The target is a bacterial SCP orthologue domain-containing protein.

Target sequence: MPRRTIDDGDGRSALAAVQGGSTARADVATAVRWTLQRLAEDVPGNSVEVRVPPYAAVQAIPGPRHTRGTPPNVVETDAATWIALATGTLRWDEAVEAARVSASGSRADLTEFLPVRLAG

Starting nanobody, numbered sequentially along the chain: QWQLVESGGGLVQAGGSLRLSCTASGFTFPITLMGWYRQTAGNEREWVALITLFGSTEYADSVKGRFTISRDNAKNTVYLQMNSLKPEDTAVYYCTAVRRGSYGGRKDYWGQGTPVTVSS

The predicted pose of the binder on its target:
Amino acid sequence: MPRRTIDDGDGRSALAAVQGGSTARADVATAVRWTLQRLAEDVPGNSVEVRVPPYAAVQAIPGPRHTRGTPPNVVETDAATWIALATGTLRWDEAVEAARVSASGSRADLTEFLPVRLAG
Amino acid sequence: QWQLVESGGGLVQAGGSLRLSCTASGFTFPITLMGWYRQTAGNEREWVALITLFGSTEYADSVKGRFTISRDNAKNTVYLQMNSLKPEDTAVYYCTAVRRGSYGGRKDYWGQGTPVTVSS
């Protein structure tokens, strides 16, 4: 499956623009896609799908796939919430309590994998 | 004080259709995910479909292409449209709502169930 890899420089620039107040679609899309890319690179696996419509989804996190007869492990949220989680300005437990994420399946919990490692 | 009230079950011939409804009321906490499970005699409940607060849907492989889950946010109601019904779809269908808590993980809430019988 061909996928565009977002360069860290481009990703950091888009993220900085969004953190500075940009709502430009290209900045938001690049920031979301890059931070999801970094999660999938840092914690590779197929146990959880993380979706941020309409921009991107990745598979991440080691562990078993879901069993037949159970819901898939999916985390879904909007771009603003995802960027806040990825950068650590919002904790996973805060997002859950505020109903800013939907998490199906028994393994759809990102507590130990957030914030995403974006430096370096 | 909370309620999940299912309706729409009944007897139908193979190849027919039914539409199940589930209305949620009285929850004092946010619900970000609703869905349907079913249970045949002598078996564990199996997951059928889910819909997120954001409108995304997932289906068990056994119903994909035949069943459609949808929601009406104004009515706090989810629907399960069941087309091309088969005798193996005979089960008690349960509406579910999912709360994920900051401190203790996941809690599932269940309706009382609505029976569906598909005759050959």

All the structures and binding effects that follow are computed predictions, and none has been measured.

## Design 1: F54N

We begin in CDR2 with F54N, which is predicted to bind worse than the starting nanobody, our first baseline. The binder's Phe54 lies against the target's Glu76, Thr77 and Ser102. With asparagine there, the nanobody finds no reliable pose. A small polar amide probably cannot cover the surface that the broad ring does, and Phe54 stays.

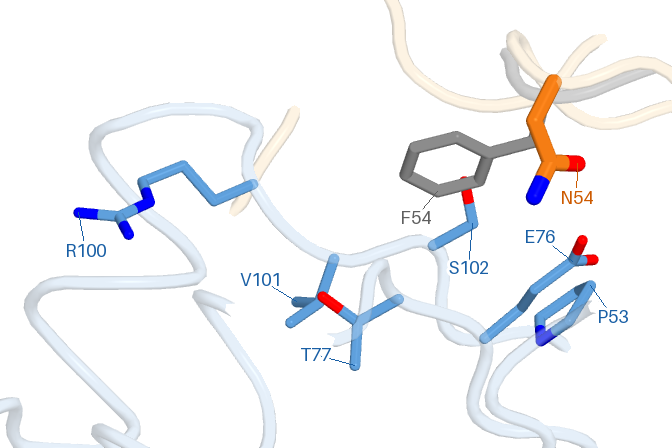
F54N, laid onto the earlier design's pose, with the old side chain in gray, the new one in orange and target residues including Glu76, Thr77 and Ser102 in blue. Dashes in these pictures mark polar contacts in a single prediction; the text follows the consensus of the predictions, so the two can differ.

## Design 2: L53N and Y103G

Pairing L53N in CDR2 with Y103G in CDR3 gives a design that outperforms the baseline in silico. The binder's Leu53 only grazes the target's Ala99 and Ser102, whereas Asn53 hydrogen-bonds to the backbone of Ala99. Binder position 103 makes no lasting contact as either tyrosine or glycine. Elsewhere, the binder's Phe54 gains packing against target Val101, and its Glu58 no longer sits near the like charge of target Glu49.

An amide is a natural partner for exposed loop backbone, but the replacements arrive together, so we cannot credit either alone. Both enter the baseline.

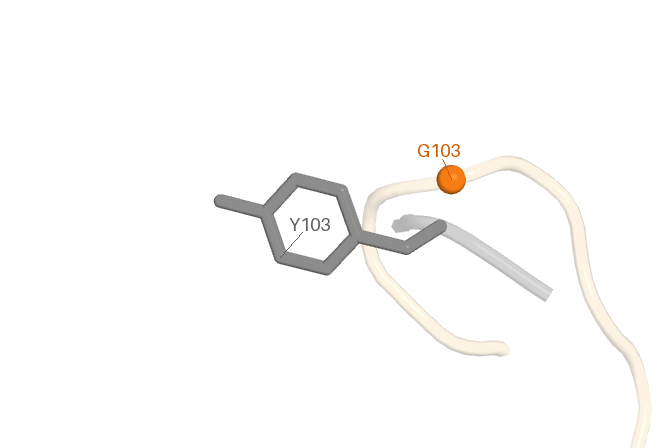
Y103G, with no target residue near enough to be drawn.

## Design 3: L50W

With L50W in CDR2, the modelled interaction gets much weaker. The binder's Leu50 lightly brushes the target's Pro71 and Ser104, and the tryptophan variant cannot be placed with confidence. Light contact need not mean spare room: the large indole may simply not fit. We keep leucine.

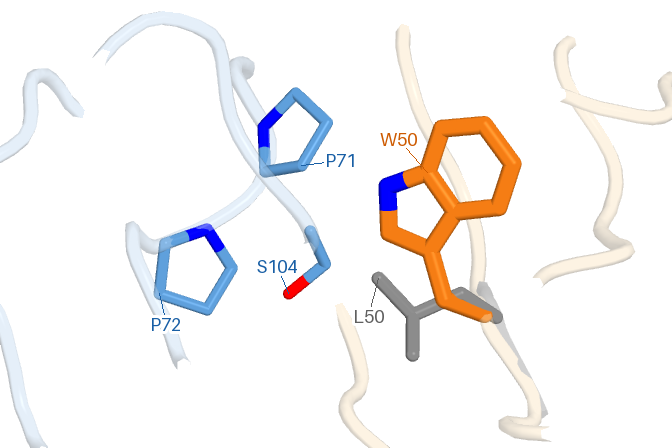
L50W beside the target's Pro71, Pro72 and Ser104.

## Design 4: G101M

G101M, in CDR3, leaves predicted binding essentially unchanged. The binder's Gly101 just reaches target Val96, and methionine makes similarly faint contact with target Glu97. Backbone hydrogen bonds appear between binder Ser102 and target Glu97 and between binder Gly103 and target Asp93, but the binder's Glu58 is again close to the target's Glu49. These effects may cancel, or each may be small. The replacement is not carried forward.

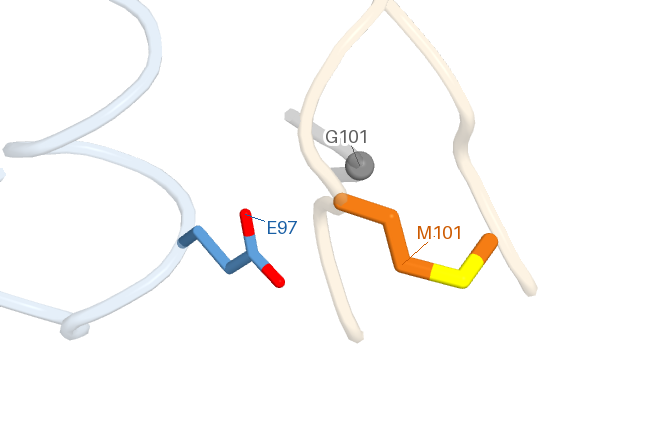
G101M near the target's Glu97.

## Design 5: K107Y

Further along CDR3, K107Y makes a far better predicted binder. Neither lysine nor tyrosine holds a steady contact with the target, so direct contacts do not explain the gain.

The differences lie elsewhere. The binder's Thr52 gains a hydrogen bond to target Glu76, and its Arg106 gains one to the backbone of target Ser104. Meanwhile, the binder's Arg100 gives up its packing on target Ala103 and its bond to the backbone of target Gly105. Tyrosine may act indirectly, by changing how the loop settles. This design becomes the baseline.

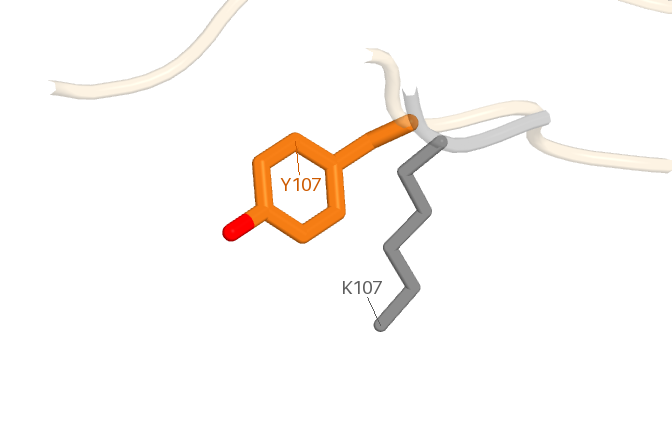
K107Y, with no target residue within drawing range.

## Design 6: E58L

Back in CDR2, E58L underperforms in silico by a wide margin. The binder's Glu58 forms a salt bridge with the target's Arg51 and rests against its Pro72. Leucine retains the proline contact and adds target Val74, but cannot pair with the charge. The bond from binder Thr52 to target Glu76 also goes, although the binder's Arg100 recovers its earlier contacts. Extra hydrophobic packing seems a poor trade for the salt bridge, and Glu58 stays.

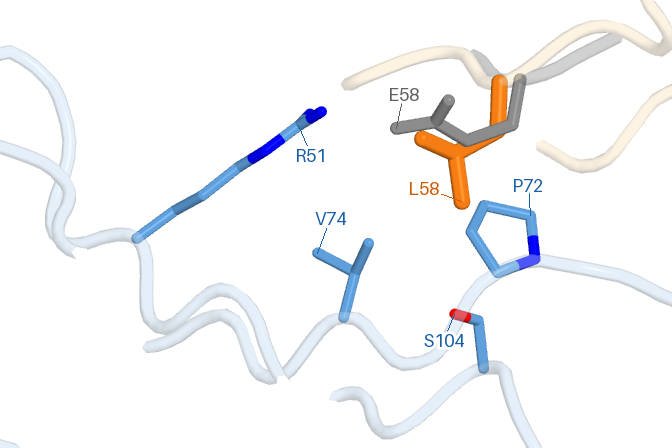
E58L among the target's Arg51, Pro72, Val74 and Ser104.

## Design 7: N53F and E58V

Together, the CDR2 replacements N53F and E58V are predicted to bind far worse, and no dependable pose emerges. Phenylalanine cannot reproduce the side-chain hydrogen bond from binder Asn53 to the backbone of target Ala99, and valine cannot form a salt bridge with target Arg51. Either loss could matter, and this design does not separate them. Neither replacement is kept.

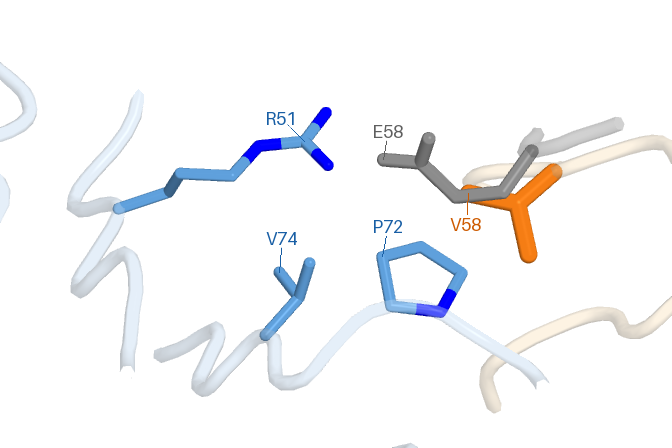
E58V with the target's Arg51, Pro72 and Val74.

## Design 8: R100N

R100N, in CDR3, yields a poorer predicted binder. In the baseline, the binder's Arg100 leans on target Val96 and hydrogen-bonds to the backbone of target Ala103. Asparagine also bonds to Ala103 and packs against it, but loses Val96. The binder's Asn53 and Arg106 lose their bonds to the target backbone as well. This suggests that arginine's long side chain is useful for reaching the nonpolar valine. The baseline stands.

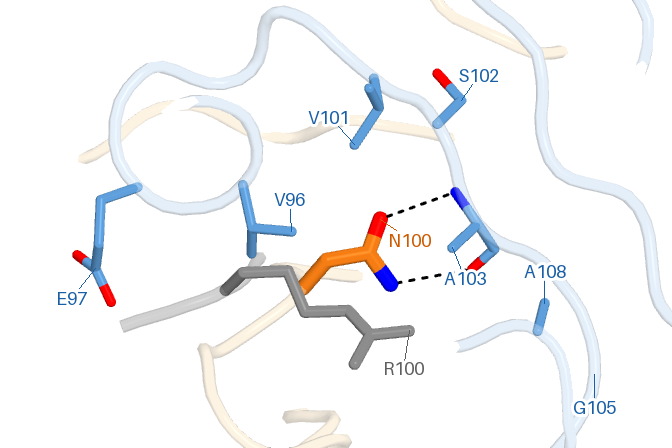
R100N with nearby target residues including Val96, Ala103 and Gly105.

## Design 9: T52A

The modelled interaction weakens sharply with T52A in CDR2. The binder's Thr52 hydrogen-bonds to target Glu76 and fits against target Ser102, while the alanine variant has no trustworthy pose. Alanine removes both the hydroxyl and some bulk, so we cannot say which is missed more. Threonine remains.

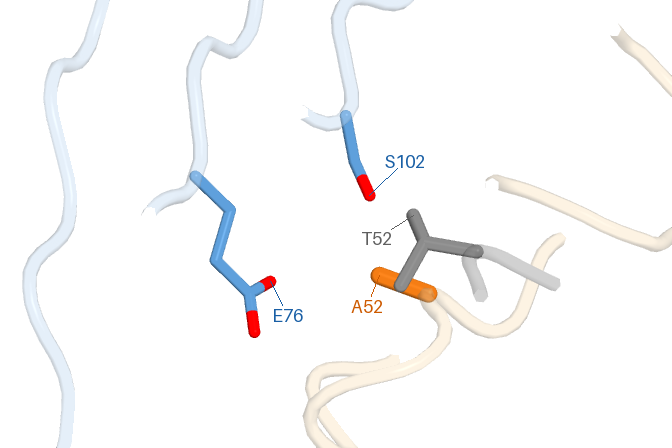
T52A next to the target's Glu76 and Ser102.

## Design 10: F54L

F54L, also in CDR2, is predicted to bind much worse. The binder's Phe54 now spans the target's Glu76, Thr77, Val101 and Ser102, and with leucine the binding position becomes uncertain. Leucine is hydrophobic too, so that property alone appears insufficient. The patch probably favors the breadth and flatness of the ring, which we retain.

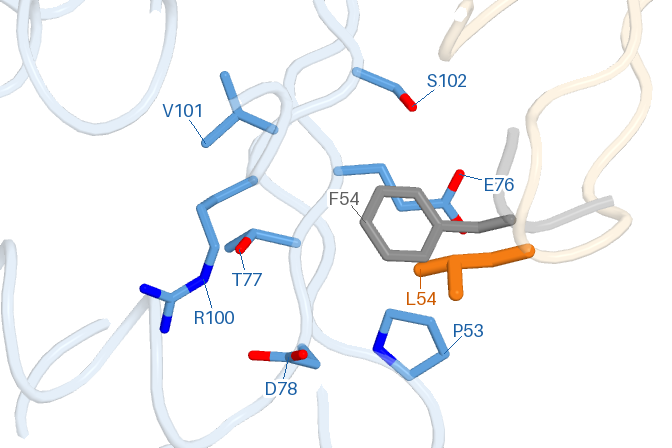
F54L facing target residues including Glu76, Thr77, Val101 and Ser102.

## Design 11: T32I

Moving to CDR1, T32I heavily underperforms the baseline in silico. The binder's Thr32 sits against target Ala99 and makes a backbone hydrogen bond with target Ser102. Isoleucine touches both and adds target Ala103, but the hydrogen bond disappears, as does the one between binder Thr52 and target Glu76. A new bond from binder Arg100 to the backbone of target Ala108 does not rescue the design. The larger side chain may nudge nearby polar groups out of alignment, and it is not adopted.

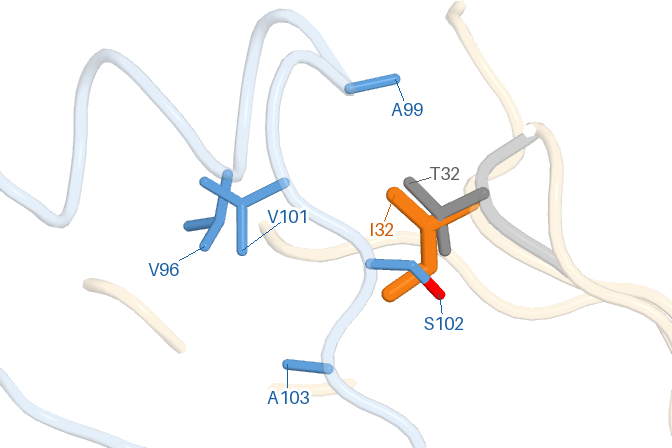
T32I alongside target residues including Ala99, Ser102 and Ala103.

## Design 12: T32Q

At the same position, T32Q is also a far poorer predicted binder. Glutamine exchanges threonine's contacts for hydrogen bonds to the backbone of the target's Val96 and Ala103. The binder's Arg100 gains contacts with target Ala103 and Gly105, but its Thr52 again loses the bond to target Glu76. Because a nonpolar and a polar replacement both fare badly, size may matter more here than polarity. Thr32 stays.

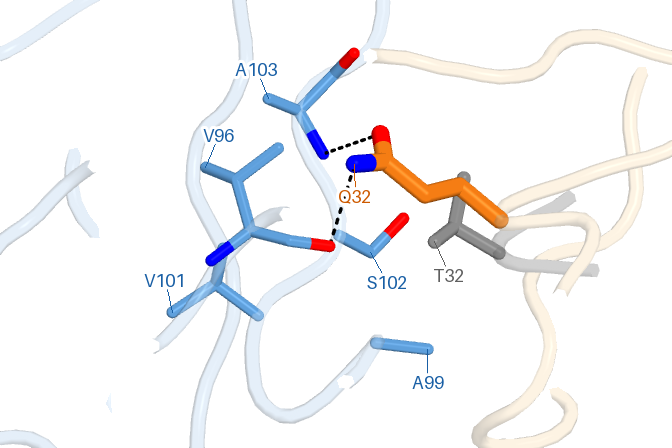
T32Q with target residues including Val96, Ala99 and Ala103.

## Design 13: F54N

On the current baseline, F54N makes the modelled interaction far weaker. The nanobody adopts a different pose, in which Asn54 has no persistent contact to replace the ring's packing on the target's Glu76, Thr77, Val101 and Ser102. Gains elsewhere have apparently not made the binder's Phe54 dispensable, so it remains.

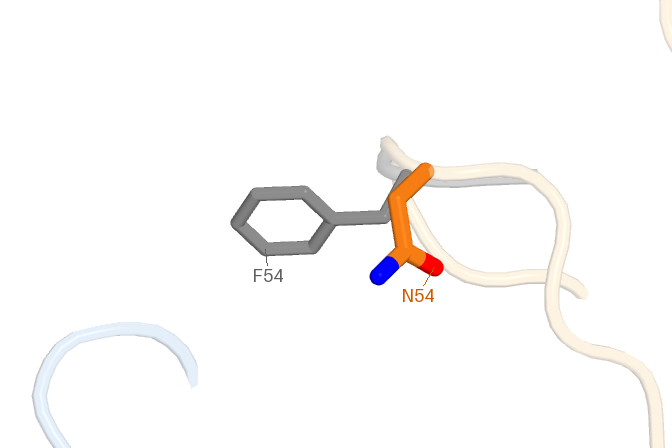
F54N, with the old binder laid onto the new pose and no target residue close enough to show.

## Design 14: R100F

In CDR3, R100F is predicted to bind better. The binder's Phe100 gives up arginine's hydrogen bond to the backbone of target Ala103 and instead packs against both that residue and target Val96. The backbone bond between binder Thr32 and target Ser102 is lost too, so it is evidently not essential in the model.

Valine and alanine offer a nonpolar surface suited to a ring. Asparagine keeps a hydrogen bond here, loses Val96 and underperforms, so covering this surface seems to matter more than bonding to it. R100F joins the baseline.

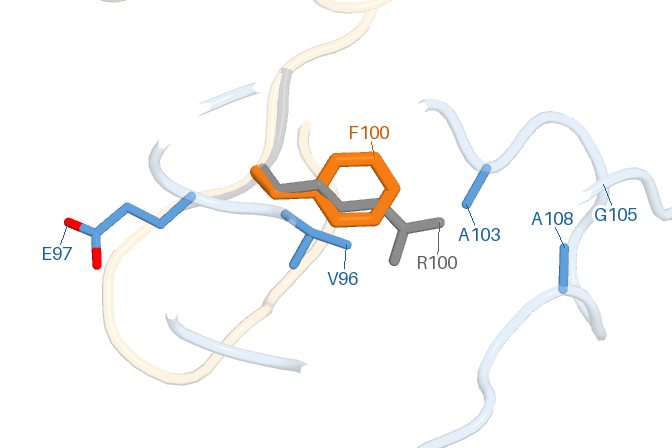
R100F near target residues including Val96, Glu97 and Ala103.

## Design 15: E58Y

E58Y, in CDR2, gives a much poorer predicted binder. The salt bridge to target Arg51 and the packing on target Pro72 give way to a glancing contact with target Glu76. The pose shifts, and the binder's Phe100 comes off target Ala103. As with leucine, the missing negative charge is a likely cause, perhaps compounded by tyrosine's bulk. We keep glutamate.

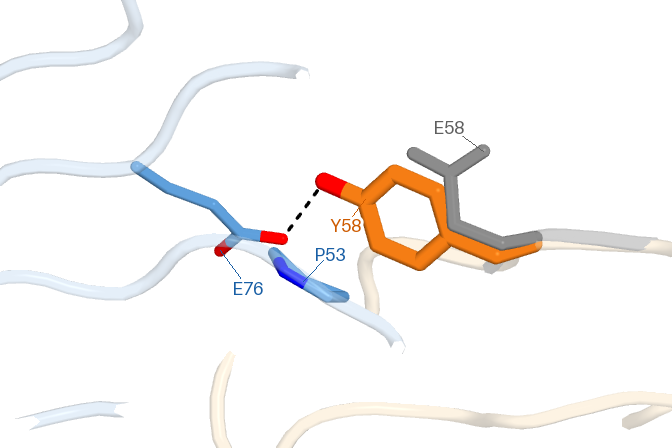
E58Y, with the old binder laid onto the new pose, near the target's Pro53 and Glu76.

## Design 16: L50N and F54I

Combining L50N and F54I in CDR2 greatly weakens the modelled interaction. In the baseline, the binder's Leu50 rests on target Pro71, and its Phe54 covers the patch around target Thr77 and Val101. The variant settles into no convincing pose. One replacement makes a nonpolar contact polar and the other removes the ring, but their shares of the loss are unknown. Both are dropped.

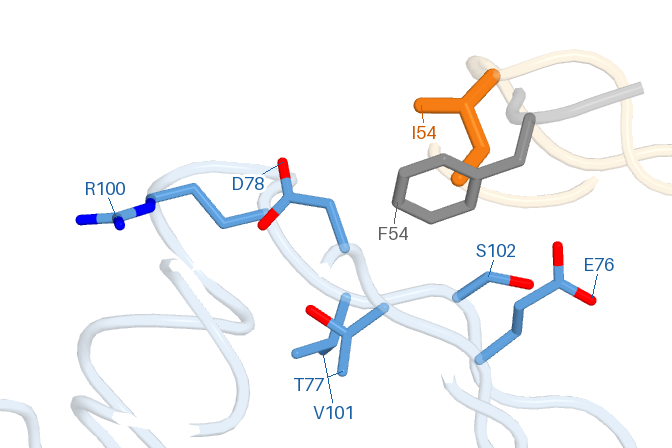
F54I beside target residues including Glu76, Thr77, Val101 and Ser102.

## Design 17: E58Y and R106Q

E58Y in CDR2 with R106Q in CDR3 underperforms severely in silico. The replacements remove the glutamate that pairs with target Arg51 and the arginine that bonds to the backbone of target Ser104, and the resulting complex is too uncertain to read contacts from. E58Y alone already does much worse, so we learn little about R106Q. The baseline is unchanged.

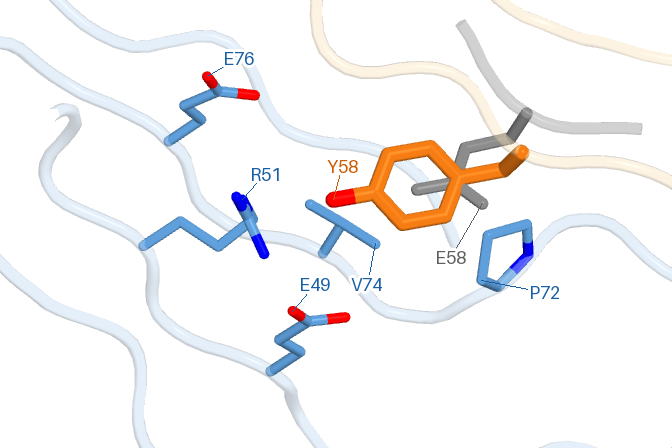
E58Y among the target's Glu49, Arg51, Pro72, Val74 and Glu76.

## The best design and what the target wants

The best predicted binder is design 14. It carries L53N, Y103G, K107Y and R100F, and it far outperforms the starting nanobody in silico, with a confidently modelled interface.

Its sequence is: QWQLVESGGGLVQAGGSLRLSCTASGFTFPITLMGWYRQTAGNEREWVALITNFGSTEYADSVKGRFTISRDNAKNTVYLQMNSLKPEDTAVYYCTAVRFGSGGGRYDYWGQGTPVTVSS

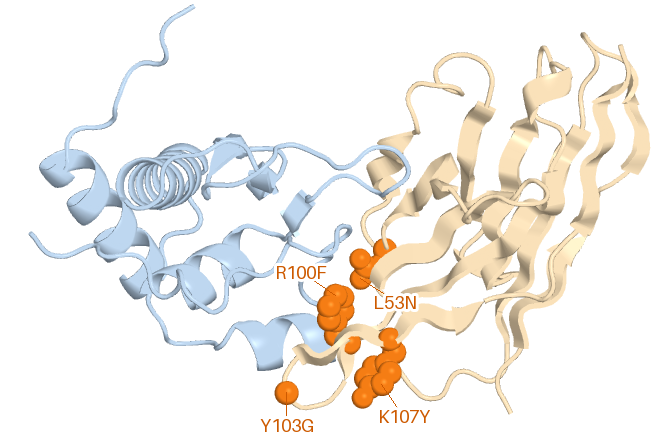
The whole final complex, with the target in pale blue, the binder in pale orange and side chains that differ from the start as orange spheres.

The predictions favor a closely fitted CDR2: an aromatic ring at 54 across the target's Glu76, Thr77, Val101 and Ser102, a negative charge at 58 facing its Arg51, and threonine at 52 against its Ser102. Around these, the binder's moderately sized Leu50 meets target Pro71, its Ser56 bonds to target Glu76, and its Asn53 bonds to the backbone of target Ala99, although Asn53's benefit is never separated from Y103G.

In CDR1 the predictions favor compact threonine at 32. In CDR3 they favor a large nonpolar side chain at 100, covering the target's Val96 and Ala103, and tyrosine over lysine at 107, apparently for indirect reasons. The framework's Tyr37 and Trp47 lie on the target loop around Pro71, though no replacement tests them.

The changes to avoid, by these predictions, are losing the ring at binder position 54, removing the charge at 58, trimming 52 to alanine, shortening 100 to asparagine, and adding bulk at 32 or 50.